The binder, a nanobody, covers a largely nonpolar surface of a bacterial DUF3024 domain-containing protein. A loop bearing prolines and a phenylalanine, a short strand, nearby helices and a pair of tryptophans make up most of the site.

Target sequence: MTDRSTPFCGAGLFMGQRDRILEGLETLCQAHDVVVEKRGRGYSLLSRRTGAPVARLRPTDDPEKVQVLWWNGERWKDPGPFGRLTMPVDQAVEYIASEPAFWIHV

Starting nanobody: QLQLVESGGGLVQAGGSMRLSCAASGSIAGAMMGWHRQAPGKQRELVAAIVARVTIYDDSVKGRFTISRDNTKNTVYLQMNSLKVEDTAVYYCARKENIYAEQDYWGQGTQVTVSS

In silico complex, binder last:
């Protein structure tokens, strides 16, 4: 697998493989003008119009939970004093959709 | 200027319960809220946080402590059950407006002392 795949928006599959994180991201792709880029162990959500970063989801030891990262202008970051932000995939999708801070670069 | 005021601390016997409150002078809706603690000679550590609808707990308090918020009262709570001597610390309320905010807000702290 390359370091980066072509950005896409699909029905929870990547190269024919089922992926729990991709299933969750499908809603954002359908409701917003965004695409998903597979990178390393996780997925980056980008504006389709501008390529601007929106959010990144990384897998955790729990297949139903993800680590949520935001773009600070230079790199993907965890929230400051609150440590590593992990949550169920469906809650991560709702959080990203509703939190204006993820969309400030779009 | 936003202020956070903790209350509810004090002396409690091991095995007991206590509820801390953190009253904010402005809206906490949409903000990241949490509790940290600092025991004598130790660094401040995260105890619990609430981000959107997700709660986060340090392993040492999981199952015993519960964080909650009431946005209509601009207040965050920490319910502490089955208290241990090791929970003795100054407890601080923390607020971050969003993940991009440059400033964190902290209360003055409230002492919790657990006696055996």
């Amino acid at each position: 697998m390359t370091d980066r795949s072509t950005p896409f928006c699909g029905a929870g599959l990547f190269m024919g493989q089922r992926d729990r994180i991709l299933e969750g991201l499908e809603t954002l792709c359908q409701a917003h003008d965004v695409v998903v880029e597979k990178r390393g162990r996780g997925y980056s959500l980008l504006s389709r119009r501008t390529g601007a970063p929106v959010a990144r989801l990384r897998p955790t030891d729990d297949p139903e939970k993800v680590q949520v990262l935001w773009w600070n202008g230079e790199r993907w970051k965890d929230p400051g004093p609150f440590g590593r932000l992990t949550m169920p995939v469906d809650q991560a999708v709702e959080y990203i959709a509703s939190e204006p801070a993820f969309w400030i670069h779009v | 200027q936003l202020q956070l005021v903790e209350s509810g601390g004090g002396l409690v016997q091991a095995g007991g319960s206590m509820r801390l409150s953190c009253a904010a002078s402005g809206s906490i809706a949409g903000a990241m809220m949490g509790w940290h603690r600092q025991a004598p000679g130790k660094q401040r550590e995260l105890v619990a946080a609430i981000v959107a609808r997700v709660t986060i707990y340090d392993d040492s308090v999981k199952g015993r402590f519960t964080i909650s918020r009431d946005n209509t009262k601009n207040t965050v709570y920490l319910q502490m059950n089955s208290l241990k001597v090791e929970d003795t610390a100054v407890y601080y309320c923390a607020r971050k407006e969003n993940i991009y905010a440059e400033q964190d807000y902290w209360g003055q702290g409230t002492q919790v002392t657990v006696s055996s």

All structures here are modelled, and every effect on binding is computed from them rather than measured. Numbering is sequential along each chain and follows no antibody scheme.

At the start, the binder's CDR1, framework and the ends of CDR3 surround the target's P79–F82 loop. CDR2 lies against target L85, M87, Q91, E94 and Y95, and the tip of CDR3 reaches W70, W71, A101, F102 and I104. Each design is built on and compared with the parent sequence, meaning the best so far.

## Design 1: I56Q, Y57A, Y100R

In CDR2, I56 rests on target L85 and Y57 has no lasting contact. In CDR3, Y100 touches target W70, W71, A101 and I104 and hydrogen-bonds to the W71 and A101 backbones. With I56Q, Y57A and Y100R, predicted affinity rises, and this becomes the parent sequence.

Q56 hydrogen-bonds to target T86, while R100 still lies along W70, A101 and I104 and keeps the W71 bond. The new polar contacts may help, but no single change can be credited.

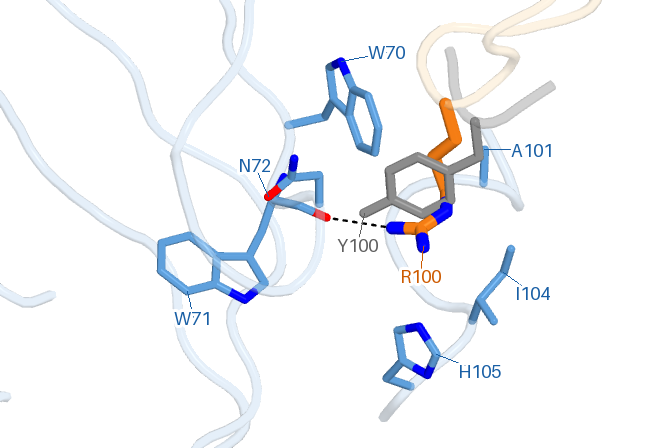
Y100R among target W70, W71, A101 and I104, with the old side chain gray, the new one orange and target residues blue. Here and below, any dashes link polar atoms that lie close in one sampled model; only those that persist from model to model count as bonds in the text.

## Design 2: M33E

M33E puts an acid at a CDR1 position that only grazes target F82. Predicted affinity is essentially unchanged, and the parent sequence stays. E33 is just as peripheral, which probably explains the tolerance, although binder H36 regains its packing against target P81.

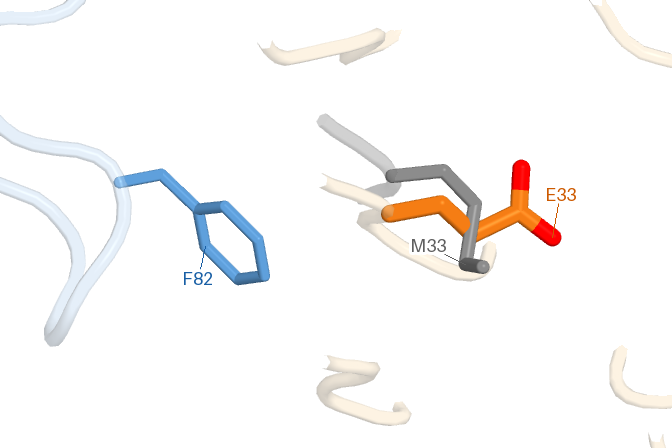
M33E beside target F82.

## Design 3: M32R

M32R replaces the CDR1 methionine lying against target P79 and F82. The design underperforms badly in silico and is dropped. No reliable bound arrangement emerges, so there are no contacts to interpret. A charged group plausibly fits poorly against these nonpolar rings.

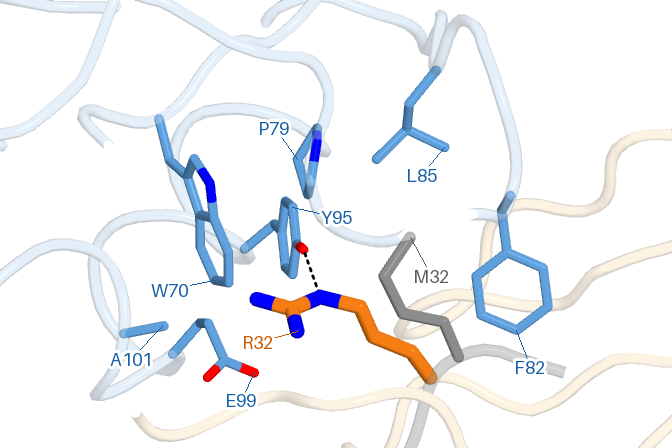
M32R with target W70, P79, F82 and Y95.

## Design 4: V51L

In CDR2, V51L enlarges a side chain that touches target L85 and Y95. Predicted affinity falls sharply, so valine stays. The binder can no longer be placed with confidence. Both residues are hydrophobic, which suggests a problem of size or shape.

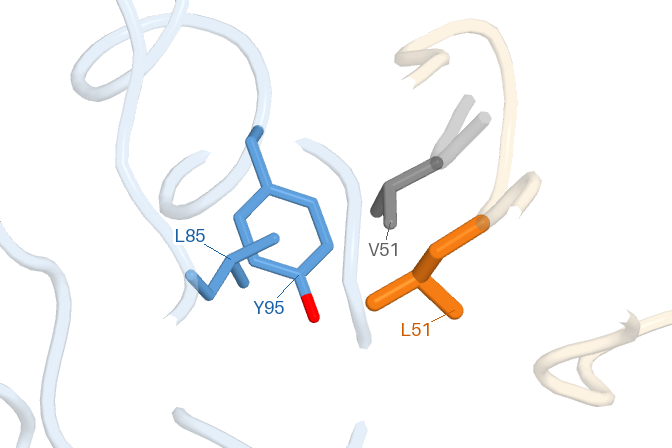
V51L next to target L85 and Y95.

## Design 5: R100F

R100F swaps out the CDR3 arginine that lines target W70, A101 and I104 and bonds to the W71 backbone. The result is a large fall in predicted affinity, and arginine is kept.

F100 still touches W70 and I104 but loses A101 and the hydrogen bond, and binder Q56 loses its bond to the target T86 backbone. Tyrosine and arginine both bond to W71, so this position may need a hydrogen-bond donor as well as bulk.

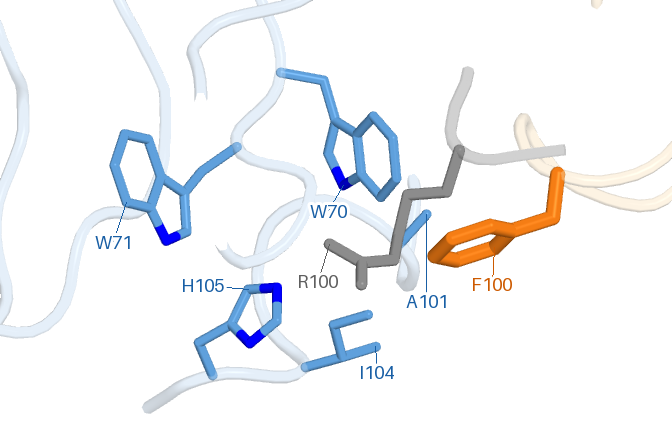
R100F among target W70, W71, A101 and I104.

## Design 6: I99N

I99 in CDR3 sits against target W70 and F102, with a backbone hydrogen bond to W70. With I99N, the design falls far short of the parent sequence in silico. N99 keeps only the W70 packing, and the binder shifts, taking its M32 off target F82. A polar amide is probably a poor partner for this aromatic patch.

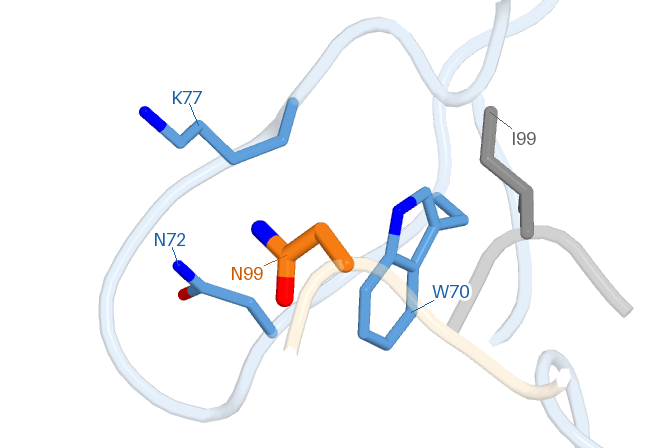
I99N near target W70, N72 and K77, with the old binder laid onto the new pose.

## Design 7: K96W

K96W replaces a CDR3 lysine that runs along target P79 and F82. Predicted affinity falls, and the change is discarded. W96 meets target P81 instead, and the binder moves so that its M32 also leaves P79 and F82. The rigid ring may be unable to follow the loop as lysine's flexible chain does.

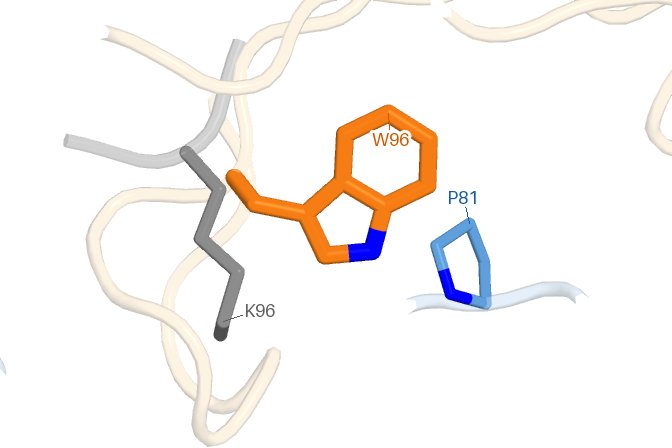
K96W by target P81, with the old binder superimposed on the new pose.

## Design 8: G34L, R53H, A94N

Binder G34 in CDR1 skims target F82, A94 in CDR3 rests on it, and R53 in CDR2 forms a salt bridge with target E94. Combining G34L, R53H and A94N leaves predicted affinity about level, and none is carried forward.

In a shifted pose, L34 reaches target P81, H53 loses the salt bridge and N94 has no stable contact. New packing by binder L46 and A49 on the target loop may offset the losses.

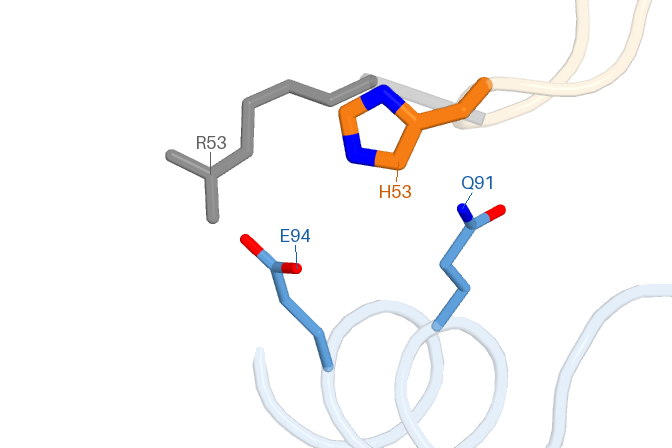
R53H beside target Q91 and E94.

## Design 9: I99T

I99T puts threonine where the binder's isoleucine meets target W70 and F102. Predicted affinity falls steeply, and the parent sequence stands. The binder shifts, and T99 only brushes W70. Threonine keeps the branched shape, so the likely cause is the loss of nonpolar surface.

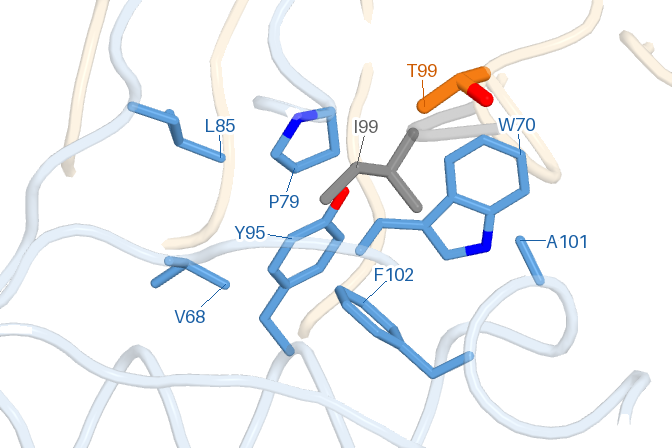
I99T with target W70, P79, Y95 and F102.

## Design 10: I99Y

I99Y brings a phenol ring to the same contact with target W70 and F102. This design underperforms in silico and is not kept. Y99 touches target W70, A101 and I104 but misses F102, and the pose moves. One possibility is that the hydroxyl is hard to bury, steering the ring away from F102.

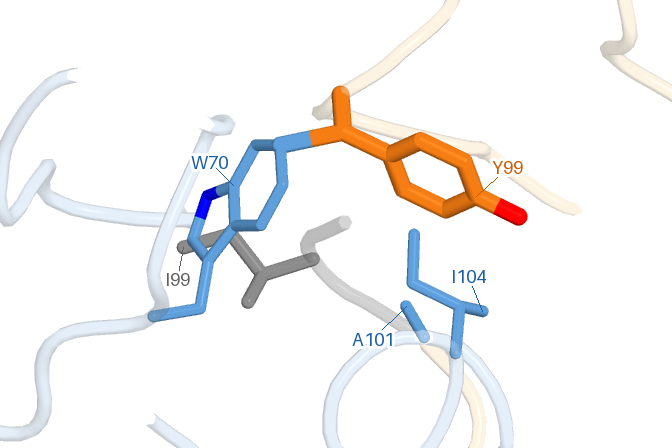
I99Y near target W70, A101 and I104, with the old binder laid onto the new pose.

## Design 11: M32D, V51W, I99R

M32D, V51W and I99R alter all three CDRs, at residues that touch target P79 and F82, L85 and Y95, and W70 and F102, respectively. Predicted affinity falls far below that of the parent sequence, and no dependable pose is found. Charge against nonpolar surface and crowding at binder position 51 could both contribute, but their effects cannot be separated.

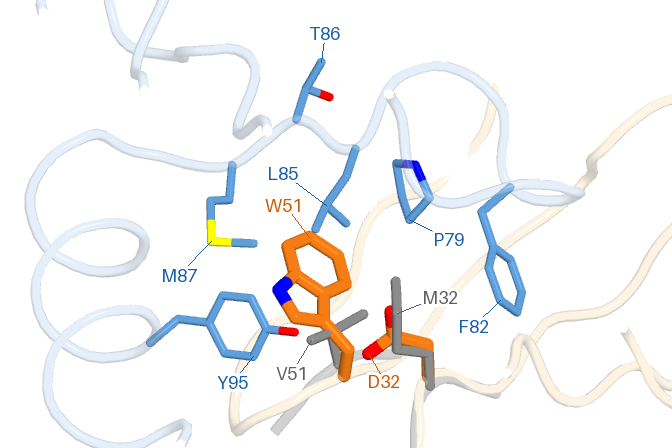
V51W and M32D near target P79, F82, L85 and Y95, with the variant laid onto the earlier design's pose.

## Design 12: D104S

D104S removes a CDR3 carboxylate that sits against target P81. The design outperforms the parent sequence in silico and takes its place. S104 hardly reaches P81, while binder K96 gains a hydrogen bond to the target P79 backbone. Removing the acid may free the lysine for this bond, or avoid the cost of stripping water from a charge beside proline.

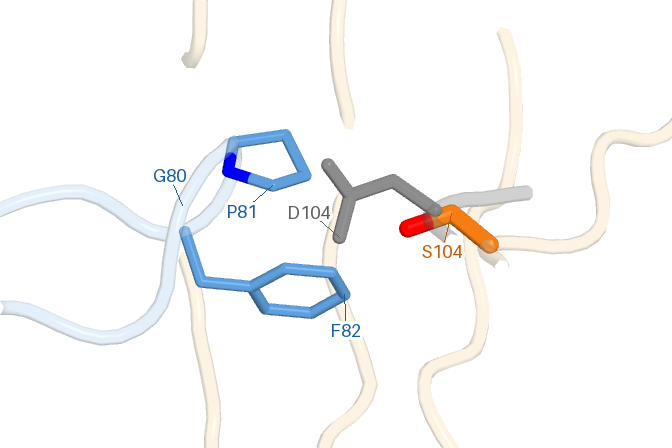
D104S beside target G80, P81 and F82.

## Design 13: Q56I

Binder Q56 now bonds to the backbones of target R84 and T86 and touches L85. Q56I restores the starting residue, and predicted affinity holds about steady, so glutamine stays. I56 keeps only the L85 contact, binder A49 gains target F82, and binder K96 loses its P79 bond. Nonpolar packing seems able to stand in for hydrogen bonds here.

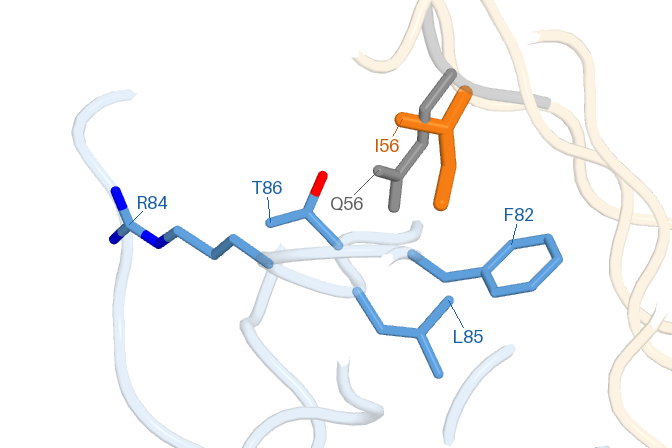
Q56I along target F82, R84, L85 and T86.

## Design 14: M32Y

M32Y places a ring where the binder's methionine contacts target P79 and F82. Predicted affinity falls, and methionine is retained. Y32 lies on target P81 instead, and framework H36 loses its hydrogen bond to the P81 backbone. The ring may be too bulky to sit as methionine does.

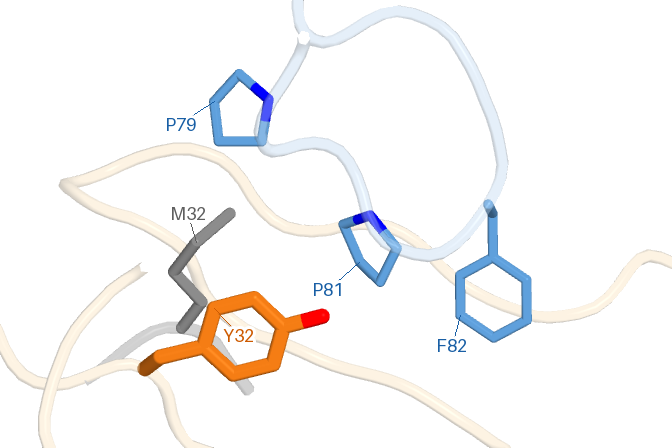
M32Y with target P79, P81 and F82.

## Design 15: K96R, I99L, E102D

K96R, I99L and E102D are conservative changes in CDR3. K96 bonds to target P79 and touches F82, I99 meets target W70 and F102, and E102 has no persistent contact. The combination underperforms by a wide margin in silico and is dropped.

The binder shifts, leaving R96 only glancing off target P81. L99 contacts target W70, P79 and A101 but not F102, and D102 remains unengaged. Losing the lysine's hold on the loop is a plausible cause, though it is not isolated here.

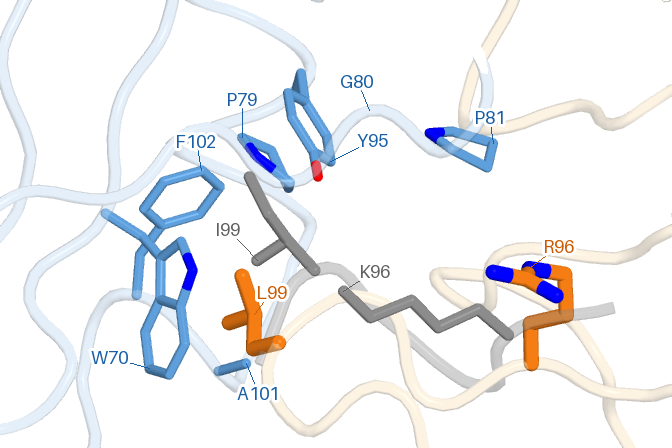
I99L and K96R among target W70, P79, P81 and F102.

## Design 16: K96V

K96V shortens the binder side chain that reaches target F82 and the P79 backbone. Predicted affinity falls heavily, so lysine stays. V96 only skirts target P81 and E99, and in the altered pose binder M32 leaves P79 and F82. Valine probably lacks both the reach and the donor group to replace lysine.

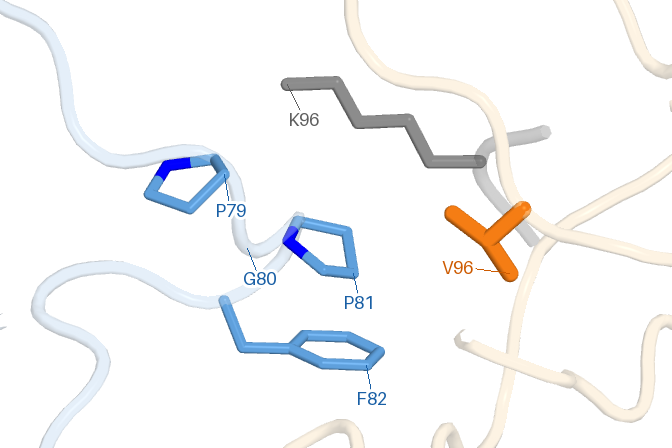
K96V beside target P79, G80, P81 and F82.

## Design 17: M32I

M32I keeps an aliphatic residue at the CDR1 contact with target P79 and F82. In silico the design roughly matches the parent sequence, which is retained. I32 makes no consistent contact, but binder A52 and I99 gain packing on target Y95, perhaps in compensation. Avoiding charge and bulk at position 32 may matter more than methionine's particular contacts.

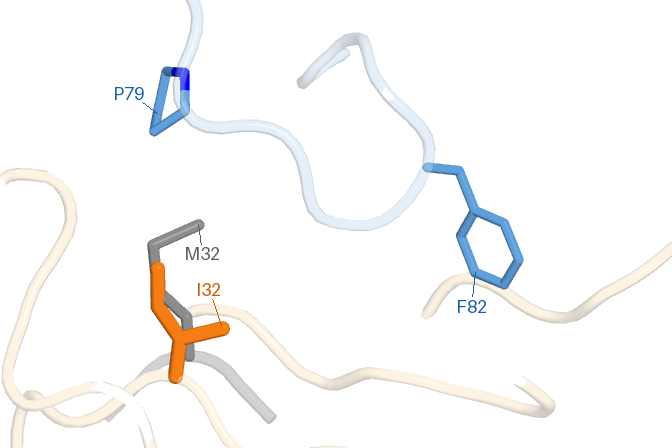
M32I near target P79 and F82.

## Design 18: Q56I, I99P, R100S

Q56I, I99P and R100S replace the glutamine on target R84–T86, the isoleucine on W70 and F102, and the arginine on W70, W71, A101 and I104. Predicted affinity falls, and the changes are set aside.

I56 retains target L85, and P99 keeps isoleucine's contacts while adding target E99 and A101. S100 touches only W70 and lacks the W71 bond, making it a likely but unproven source of the loss.

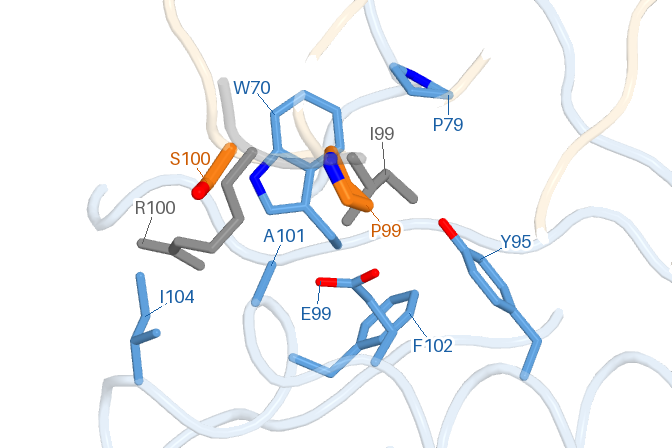
I99P and R100S among target W70, E99, A101, F102 and I104.

## Design 19: I99F

I99F puts a phenyl ring at the CDR3 contact with target W70 and F102. Predicted affinity rises sharply, and the change is kept.

F99 spans target W70, P79, A101 and F102, although the backbone bond to W70 is gone. Binder M32 moves to target G80 and P81, and H36 loses its bond to P81. The ring probably fills this nonpolar patch more fully than isoleucine, with no tyrosine hydroxyl to bury.

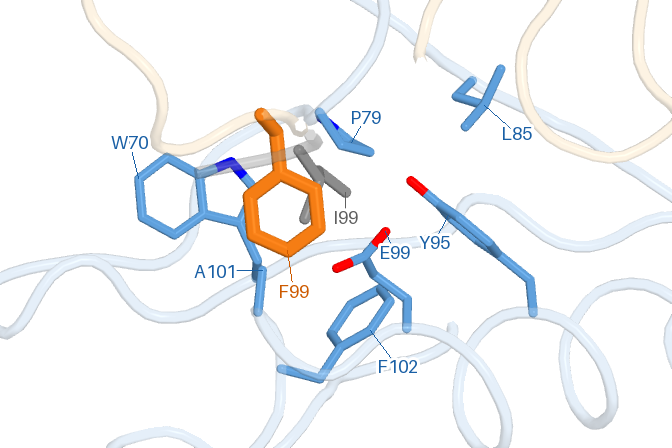
I99F among target W70, P79, A101 and F102.

## What the predictions favor

Design 19 is the best overall. It carries I56Q, Y57A, I99F, Y100R and D104S, has a confidently modelled interface, and far outperforms the starting nanobody in silico.

Final sequence: QLQLVESGGGLVQAGGSMRLSCAASGSIAGAMMGWHRQAPGKQRELVAAIVARVTQADDSVKGRFTISRDNTKNTVYLQMNSLKVEDTAVYYCARKENFRAEQSYWGQGTQVTVSS

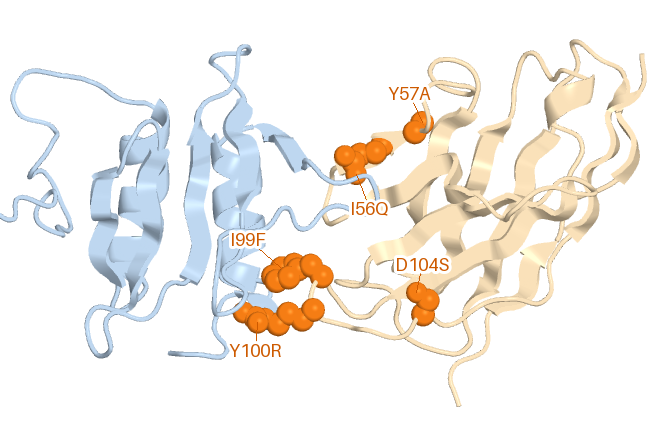
The final complex, with the target pale blue, the binder pale orange and side chains that differ from the start as orange spheres.

At the CDR3 tip, the predictions favor phenylalanine at position 99, against target W70, P79, A101 and F102. Beside it, position 100 is best served by a long hydrogen-bond donor, such as arginine, that reaches the target W71 backbone.

Around the target's P79–F82 loop, they favor methionine or isoleucine at binder position 32 and serine over aspartate at 104, with binder L46 and A49 adding nonpolar packing. Lysine at 96 is preferred to the replacements tried, although it is not among the final contacts. In CDR2, compact V51 suits target L85 and Y95, and position 56 accepts glutamine or isoleucine. Binder R53 pairs with target E94, but that bridge is never tested alone.

The changes to avoid, by these predictions, are polar side chains at binder position 99, charge or a bulky ring at 32, extra size at 51, valine or tryptophan at 96, and loss of the donor at 100.